Biochemist: A helical phenylalanine, hemmed in by binder side chains, marks this site on an ABC transporter substrate-binding protein from Cyanobacteriota.

The target reads: MVLPTGFPEPAQIGVIEVKQYPQYRAVTYTHAGDLRQATGIAFNPLFQHISNNQIAMTTPVEARYTETSGQIDALPQAKVSFLYPAPNIAPSSVNSAVEITDTSPMTVVSIGVGGAYTWESYENNLQKLKDWLQEHPEYEIVGSPRRFFYNSPMTPEATKISEVQIPIKCR

The starting 74-residue minibinder reads: DAEFERLFAEFLESLSDRQFDRVLSFYERQFQRAFNRLMNADDDTADIQVAILMFVAYILNIVKRVGFRRRARQ

The predicted pose of the binder on its target:
């Protein structure tokens, strides 16, 4: 599987880097409830969308985790996305279970992550990025954190690669 | 990955319609089986089941895109 047009390569495991992403289009499924299961549950509606629209499968898979309003018993949400190979591809049909999202170019601070895609790994690596940002006051946080999951069918499963990222800008 | 996809697509283009339909049906069944196994997996086997599903989905995506091209030229 290939990256979307203009996407930088994943960070090496344990490496923190500031990098730029271009505009991209995605198909997005919103899951409420257990965030650890979001990618598995989202897989079928996202795959049906790209299959029905003749869209090539890419890497990475994106997850954004948003806390809902402060309502008691409000469930957290995950937005899981399959990324289009290029932002100019127009789907011919979109099932109501998913939505098309367009993301503007952005700068992020990113950390490369190896191993299983656990929630604990996400939280630990997110904290590393926040600590790094305290030492780099030239950057301001401008968006919610995200994960990129890099699963290549040709890569041995023991070498899973992901990233945790925080959108930033220079002050 | 790009070289594999190219070679695999060339192979798929070389098949008769009957042979192609059998390949498509096979991978559609494997996708359904892999998805069901993931949804029924416990924590100990979920990683393996995700990997299988990702692989079958990648293959099936190529097969379906070639199928679209084959139908378009008929």
């Amino acid at each position: 599987m290939v990256l979307p047009t203009g996407f930088p390569e994943p960070a090496q495991i344990g490496v923190i880097e500031v990098k730029q992403y271009p505009q991209y289009r995605a198909v997005t499924y919103t899951h409420a409830g257990d965030l650890r299961q979001a990618t598995g549950i989202a897989f079928n509606p996202l795959f049906q969308h790209i299959s029905n629209n003749q869209i090539a499968m890419t890497t990475p898979v994106e997850a954004r985790y948003t806390e809902t309003s402060g309502q008691i018993d409000a469930l957290p949400q995950a937005k899981v996305s399959f990324l289009y190979p290029a932002p100019n591809i127009a789907p011919s049909s979109v099932n109501s279970a998913v939505e098309i999202t367009d993301t503007s170019p952005m700068t992020v601070v990113s950390i490369g992550v190896g191993g299983a895609y656990t929630w604990e790994s996400y939280e630990n690596n997110l904290q590393k990025l926040k600590d790094w940002l305290q030492e780099h006051p030239e950057y301001e946080i401008v968006g919610s954190p995200r994960r990129f999951f890099y699963n290549s069918p040709m890569t041995p499963e023991a070498t899973k690669i992901s990233e945790v990222q925080i959108p930033i800008k220079c002050r | 990955d790009a070289e594999f996809e190219r070679l695999f697509a060339e192979f798929l283009e070389s098949l008769s319609d009957r042979q192609f339909d059998r390949v498509l049906s096979f991978y559609e069944r494997q996708f359904q089986r892999a998805f069901n196994r993931l949804m029924n997996a416990d924590d100990d086997t979920a990683d393996i089941q995700v990997a299988i599903l990702m692989f079958v989905a990648y293959i099936l995506n190529i097969v379906k895109r070639v199928g679209f091209r084959r139908r378009a030229r008929q």

Structural biologist: Every structure and effect we discuss is predicted, with no binding measurements involved.

Biochemist: What does the binder swap V50F do?

Structural biologist: Val50, on helix 3, has no stable contact with the target. The mutant ranks far better and becomes the baseline. Phe50 lies against the target's Thr39, Phe43 and Tyr117, so the ring probably fills a hydrophobic space that valine cannot span.

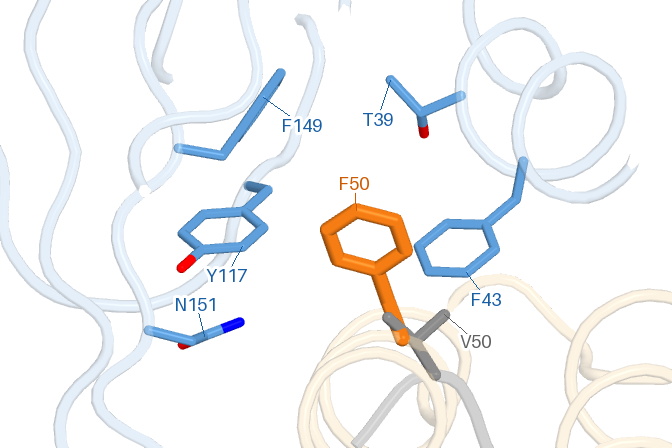
V50F, with the old side chain gray, the new one orange, and target residues including Thr39, Phe43 and Tyr117 blue. These views use one predicted model apiece and draw its polar contacts as dashes; some don't hold up in repeat predictions, and the text doesn't count them.

Biochemist: And F4L, on helix 1?

Structural biologist: Phe4 rests on the target's Met154. Predicted affinity is about the same, so the baseline stands. Leucine keeps that contact, suggesting it needs no ring.

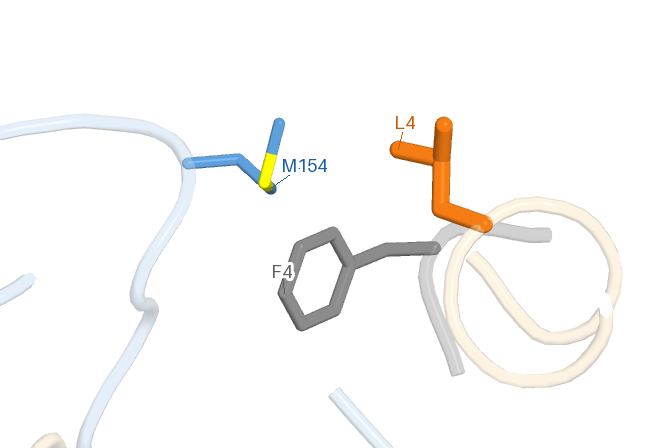
F4L beside target Met154.

Biochemist: What about D1T, at the binder's tip?

Structural biologist: Asp1 only grazes the target's Met1 here. The mutant ranks about level. Threonine brushes target Met1 and Val2, apparently trading one marginal contact for another.

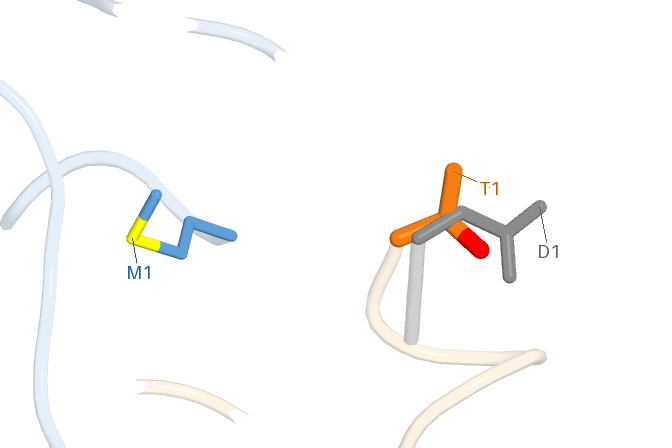
D1T beside target Met1.

Biochemist: How does F50D/Y58F fare?

Structural biologist: Phe50 sits among the target's Thr39, Phe43 and Tyr117, while Tyr58, also on helix 3, meets target Pro153. Predicted binding is far weaker, and both swaps are dropped. Phe58 still meets Pro153, but Asp50 merely skims target Asn151 and Lys160. Putting a charge where a ring was packed is the likelier cause, though neither swap is isolated.

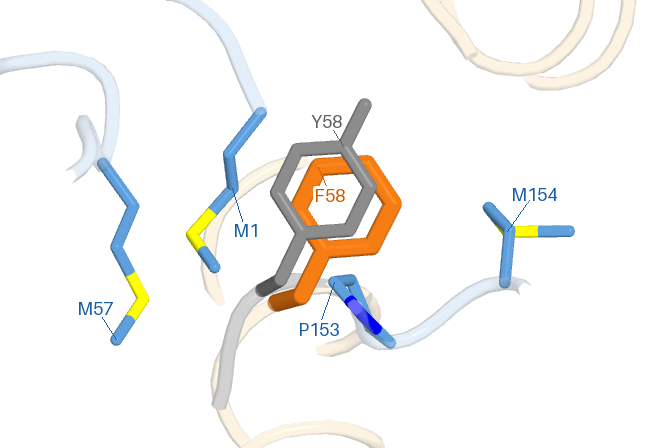
Y58F with target Met1, Met57, Pro153 and Met154.

Biochemist: What happens with F4M?

Structural biologist: This again replaces the ring lying on target Met154. The ranking hardly moves, and Phe4 stays. Methionine holds the same contact, so several hydrophobic side chains seem to serve.

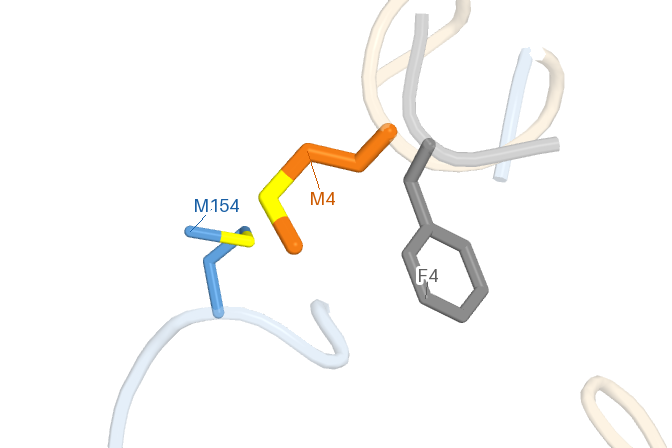
F4M beside target Met154.

Biochemist: And M54I, in the middle of helix 3?

Structural biologist: Met54 touches the target's Phe43, Met57, Val61 and Asn151. The swap is computed to be neutral and is not kept. Isoleucine retains Phe43 and Asn151, which suggests methionine's longer reach is dispensable.

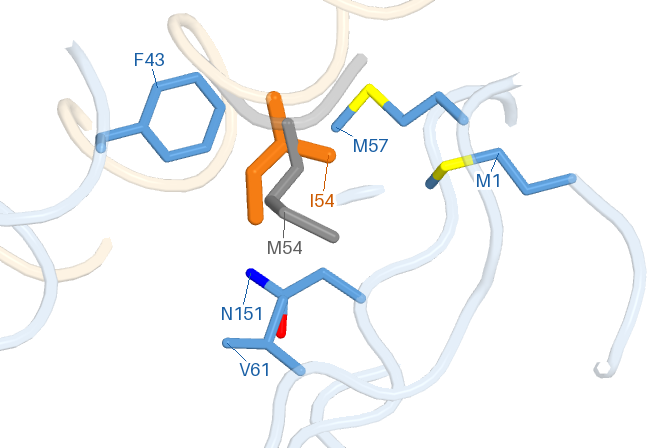
M54I with target Phe43, Met57, Val61 and Asn151.

Biochemist: What does F31Y do on helix 2?

Structural biologist: Phe31 leans on the target's Phe43 and Phe47. Predicted affinity is higher, and Tyr31 joins Phe50 in the baseline. The ring keeps both partners and adds a hydrogen bond to target Asn44. The hydroxyl probably helps by pairing with a polar group at the edge of the aromatic patch.

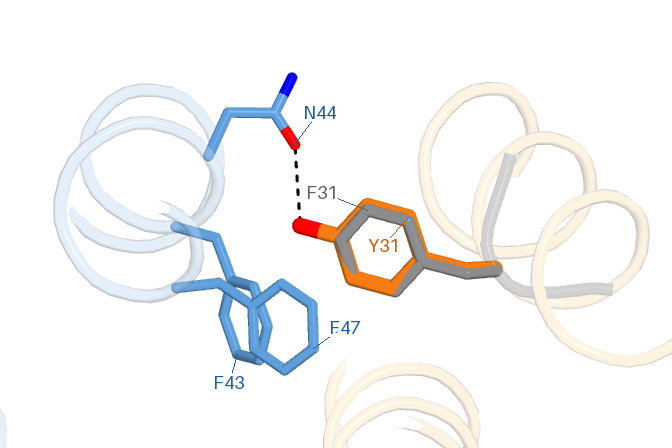
F31Y with target Phe43, Asn44 and Phe47.

Biochemist: How about D1H?

Structural biologist: In this baseline, Asp1 touches target Met1 and hydrogen-bonds to its backbone. Predicted binding is essentially unchanged, so Asp1 remains. Histidine finds no lasting partner, implying that this terminal contact contributes little.

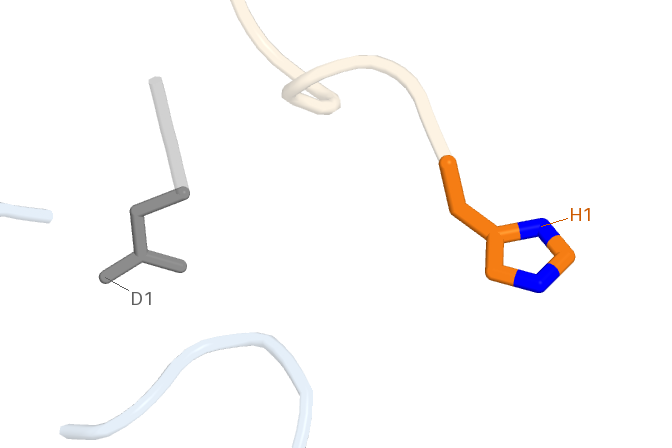
D1H, with the old binder laid onto the new pose and no target residue near enough to draw.

Biochemist: What comes of F55K?

Structural biologist: Phe55, on helix 3, lies against Pro153 in a target loop. The mutant ranks about the same and is set aside. Lysine keeps Pro153, hydrogen-bonds to the backbone of target Thr155 and forms a salt bridge with Glu157. The cost of stripping water from those charges may cancel the gain.

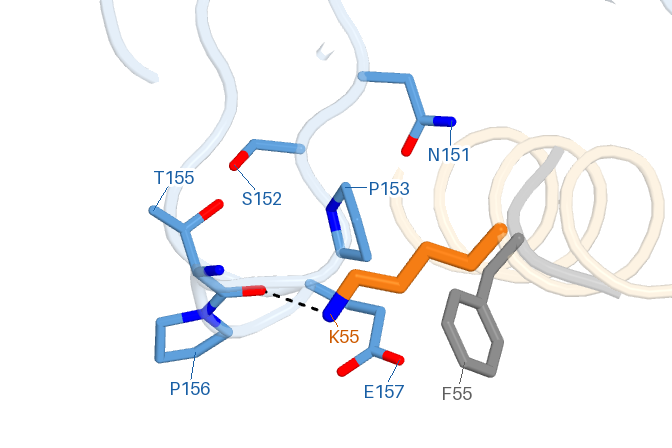
F55K with target Pro153, Thr155 and Glu157.

Biochemist: And Y31H/R65V together?

Structural biologist: Tyr31 engages the target's Phe43, Phe47 and Asn44, and Arg65, late in helix 3, lies along its Gln54 and Ala56. This mutant is far inferior by the score, so the baseline holds. His31 keeps only Phe47, Val65 keeps only Gln54, and binder Phe50 loses Phe43. The smaller side chains seem to thin the packing, but their shares of the loss cannot be separated.

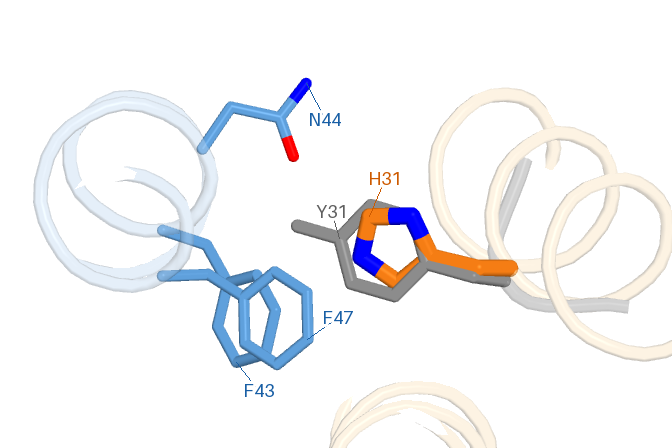
Y31H with target Phe43, Asn44 and Phe47.

Biochemist: Where does F50K/F68Y land?

Structural biologist: Phe50 now nestles among the target's Thr39, Phe43, Val61, Tyr117 and Phe149; Phe68, toward the end of helix 3, touches its Gln54. The pair is computed to be unfavorable and is discarded. Tyr68 preserves its contact, whereas Lys50 offers just a hydrogen bond to Thr39. As with aspartate, charge probably suits this hydrophobic hollow poorly, although F68Y could contribute.

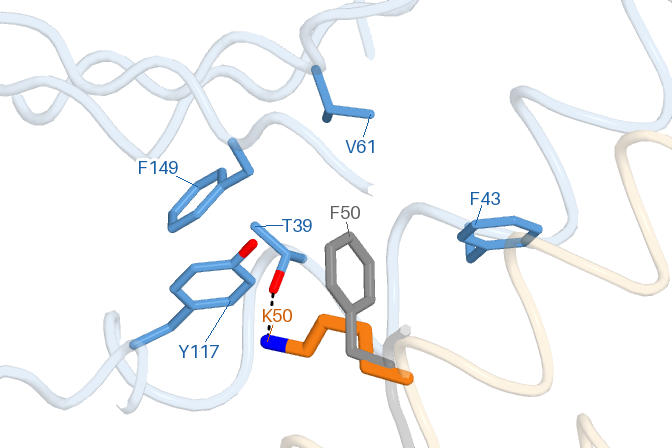
F50K with target Thr39, Phe43, Val61, Tyr117 and Phe149.

Biochemist: What about Y58M?

Structural biologist: Tyr58 contacts the target's Met1 and Pro153. Predicted affinity barely changes, and the baseline keeps tyrosine. Met58 turns to target Met57 instead, plausibly an even exchange of nonpolar contacts.

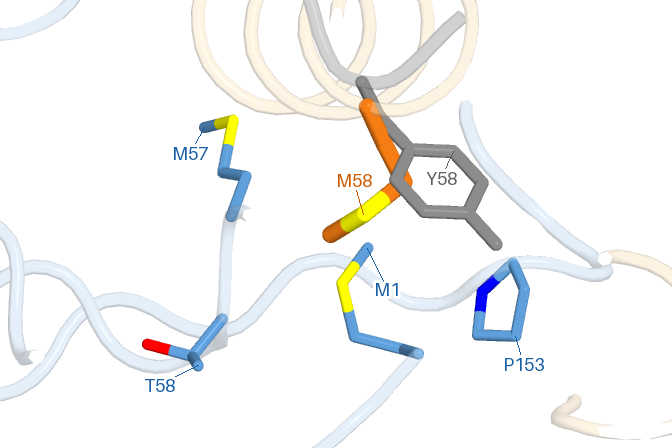
Y58M with target Met1, Met57 and Pro153.

Biochemist: And F35Y/F55E?

Structural biologist: Phe35, on helix 2, touches target Asn44, and Phe55 touches target Pro153. The mutant ranks level with the baseline, and neither swap is retained. Tyr35 stays on Asn44, while Glu55 gives up Pro153 for a hydrogen bond to target Asn151, which may roughly compensate.

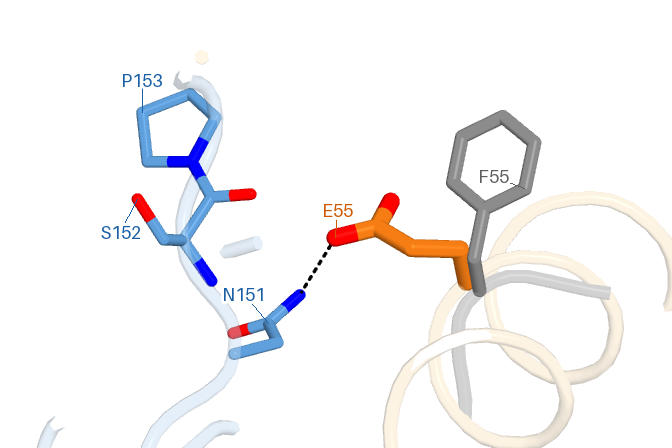
F55E with target Asn151, Ser152 and Pro153.

Biochemist: How does F55N/Y58M compare?

Structural biologist: Both old rings meet the target's Pro153, and Tyr58 also reaches its Met1. Predicted binding is stronger, and both swaps enter the baseline. Asn55 hydrogen-bonds to target Asn151 and the Ser152 backbone and touches Glu157, while Met58 spans target Met57 and Pro153. Y58M alone is neutral, so the gain points to Asn55, either by itself or with Met58. A short, uncharged amide may fit this loop's polar groups without the cost of burying a charge.

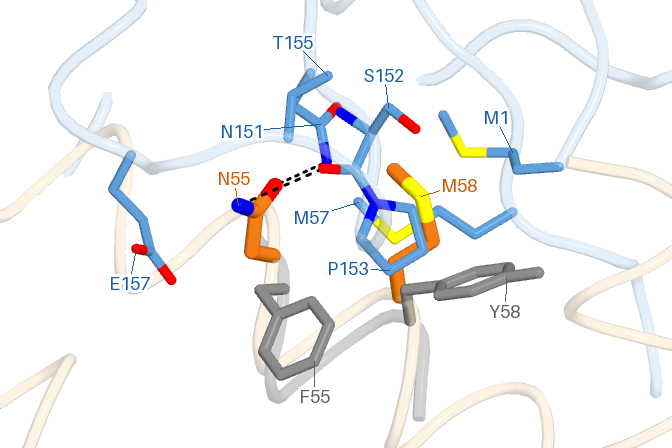
F55N/Y58M with target Met57, Asn151, Ser152, Pro153 and Glu157.

Biochemist: What does L53V/N61M do?

Structural biologist: Both sit on helix 3. Leu53 touches target Phe43; Asn61 contacts the target's Phe47, Ala56 and Met57 and hydrogen-bonds to the backbone of its Ile55 and Met57. The mutant ranks far worse and is dropped. Val53 still meets Phe43, but Met61 lies on target Phe47 and Ile50 without those bonds, and the binder shifts. Losing the amide probably removes an anchor, though the shorter valine may share the blame.

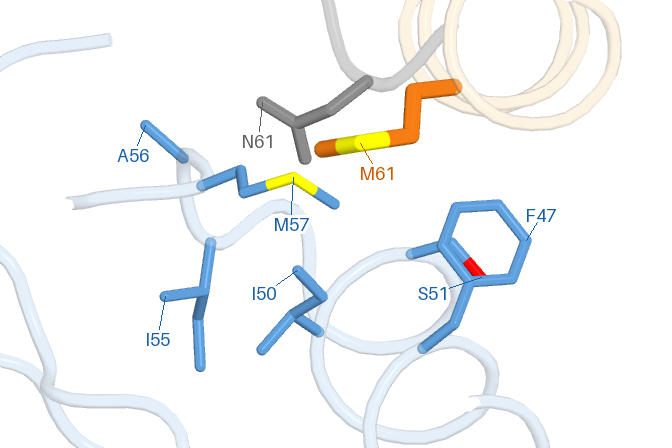
N61M with target Phe47, Ile50, Ile55, Ala56 and Met57.

Biochemist: Which design ranks best overall?

Structural biologist: The one carrying F31Y/V50F/F55N/Y58M. It ranks far better than the start, and its interface is predicted with confidence.

Its sequence is: DAEFERLFAEFLESLSDRQFDRVLSFYERQYQRAFNRLMNADDDTADIQFAILMNVAMILNIVKRVGFRRRARQ

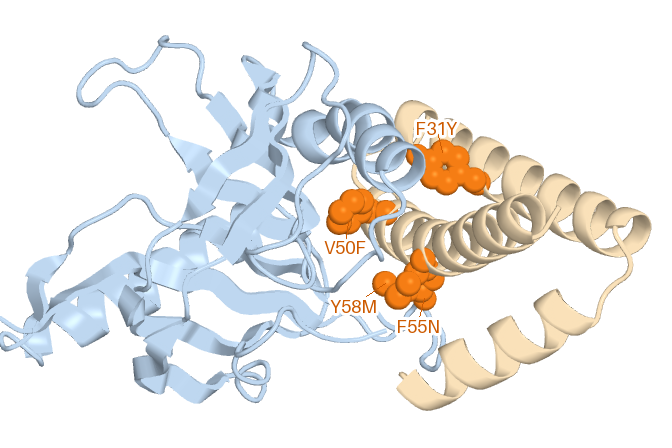
The final complex, with the target pale blue, the binder pale orange and side chains that differ from the start as orange spheres.

Biochemist: So what does this target want from a binder?

Structural biologist: The predictions favor aromatic packing around the target's Phe43 and Phe47: phenylalanine at binder position 50, reaching toward Tyr117, and tyrosine at 31, which also bonds to Asn44. Beside that core they favor small amides, with binder Asn55 facing the target's Asn151 loop, accompanied by nonpolar Met58, and Asn61 holding the target backbone at Ile55 and Met57.

Binder positions 1, 4 and 54 tolerate the swaps tried, and a charge at 55 brings no evident benefit. Judging from double mutants, the things to avoid are a charge at 50, smaller side chains at both 31 and 65, and losing the amide at 61 while shortening 53.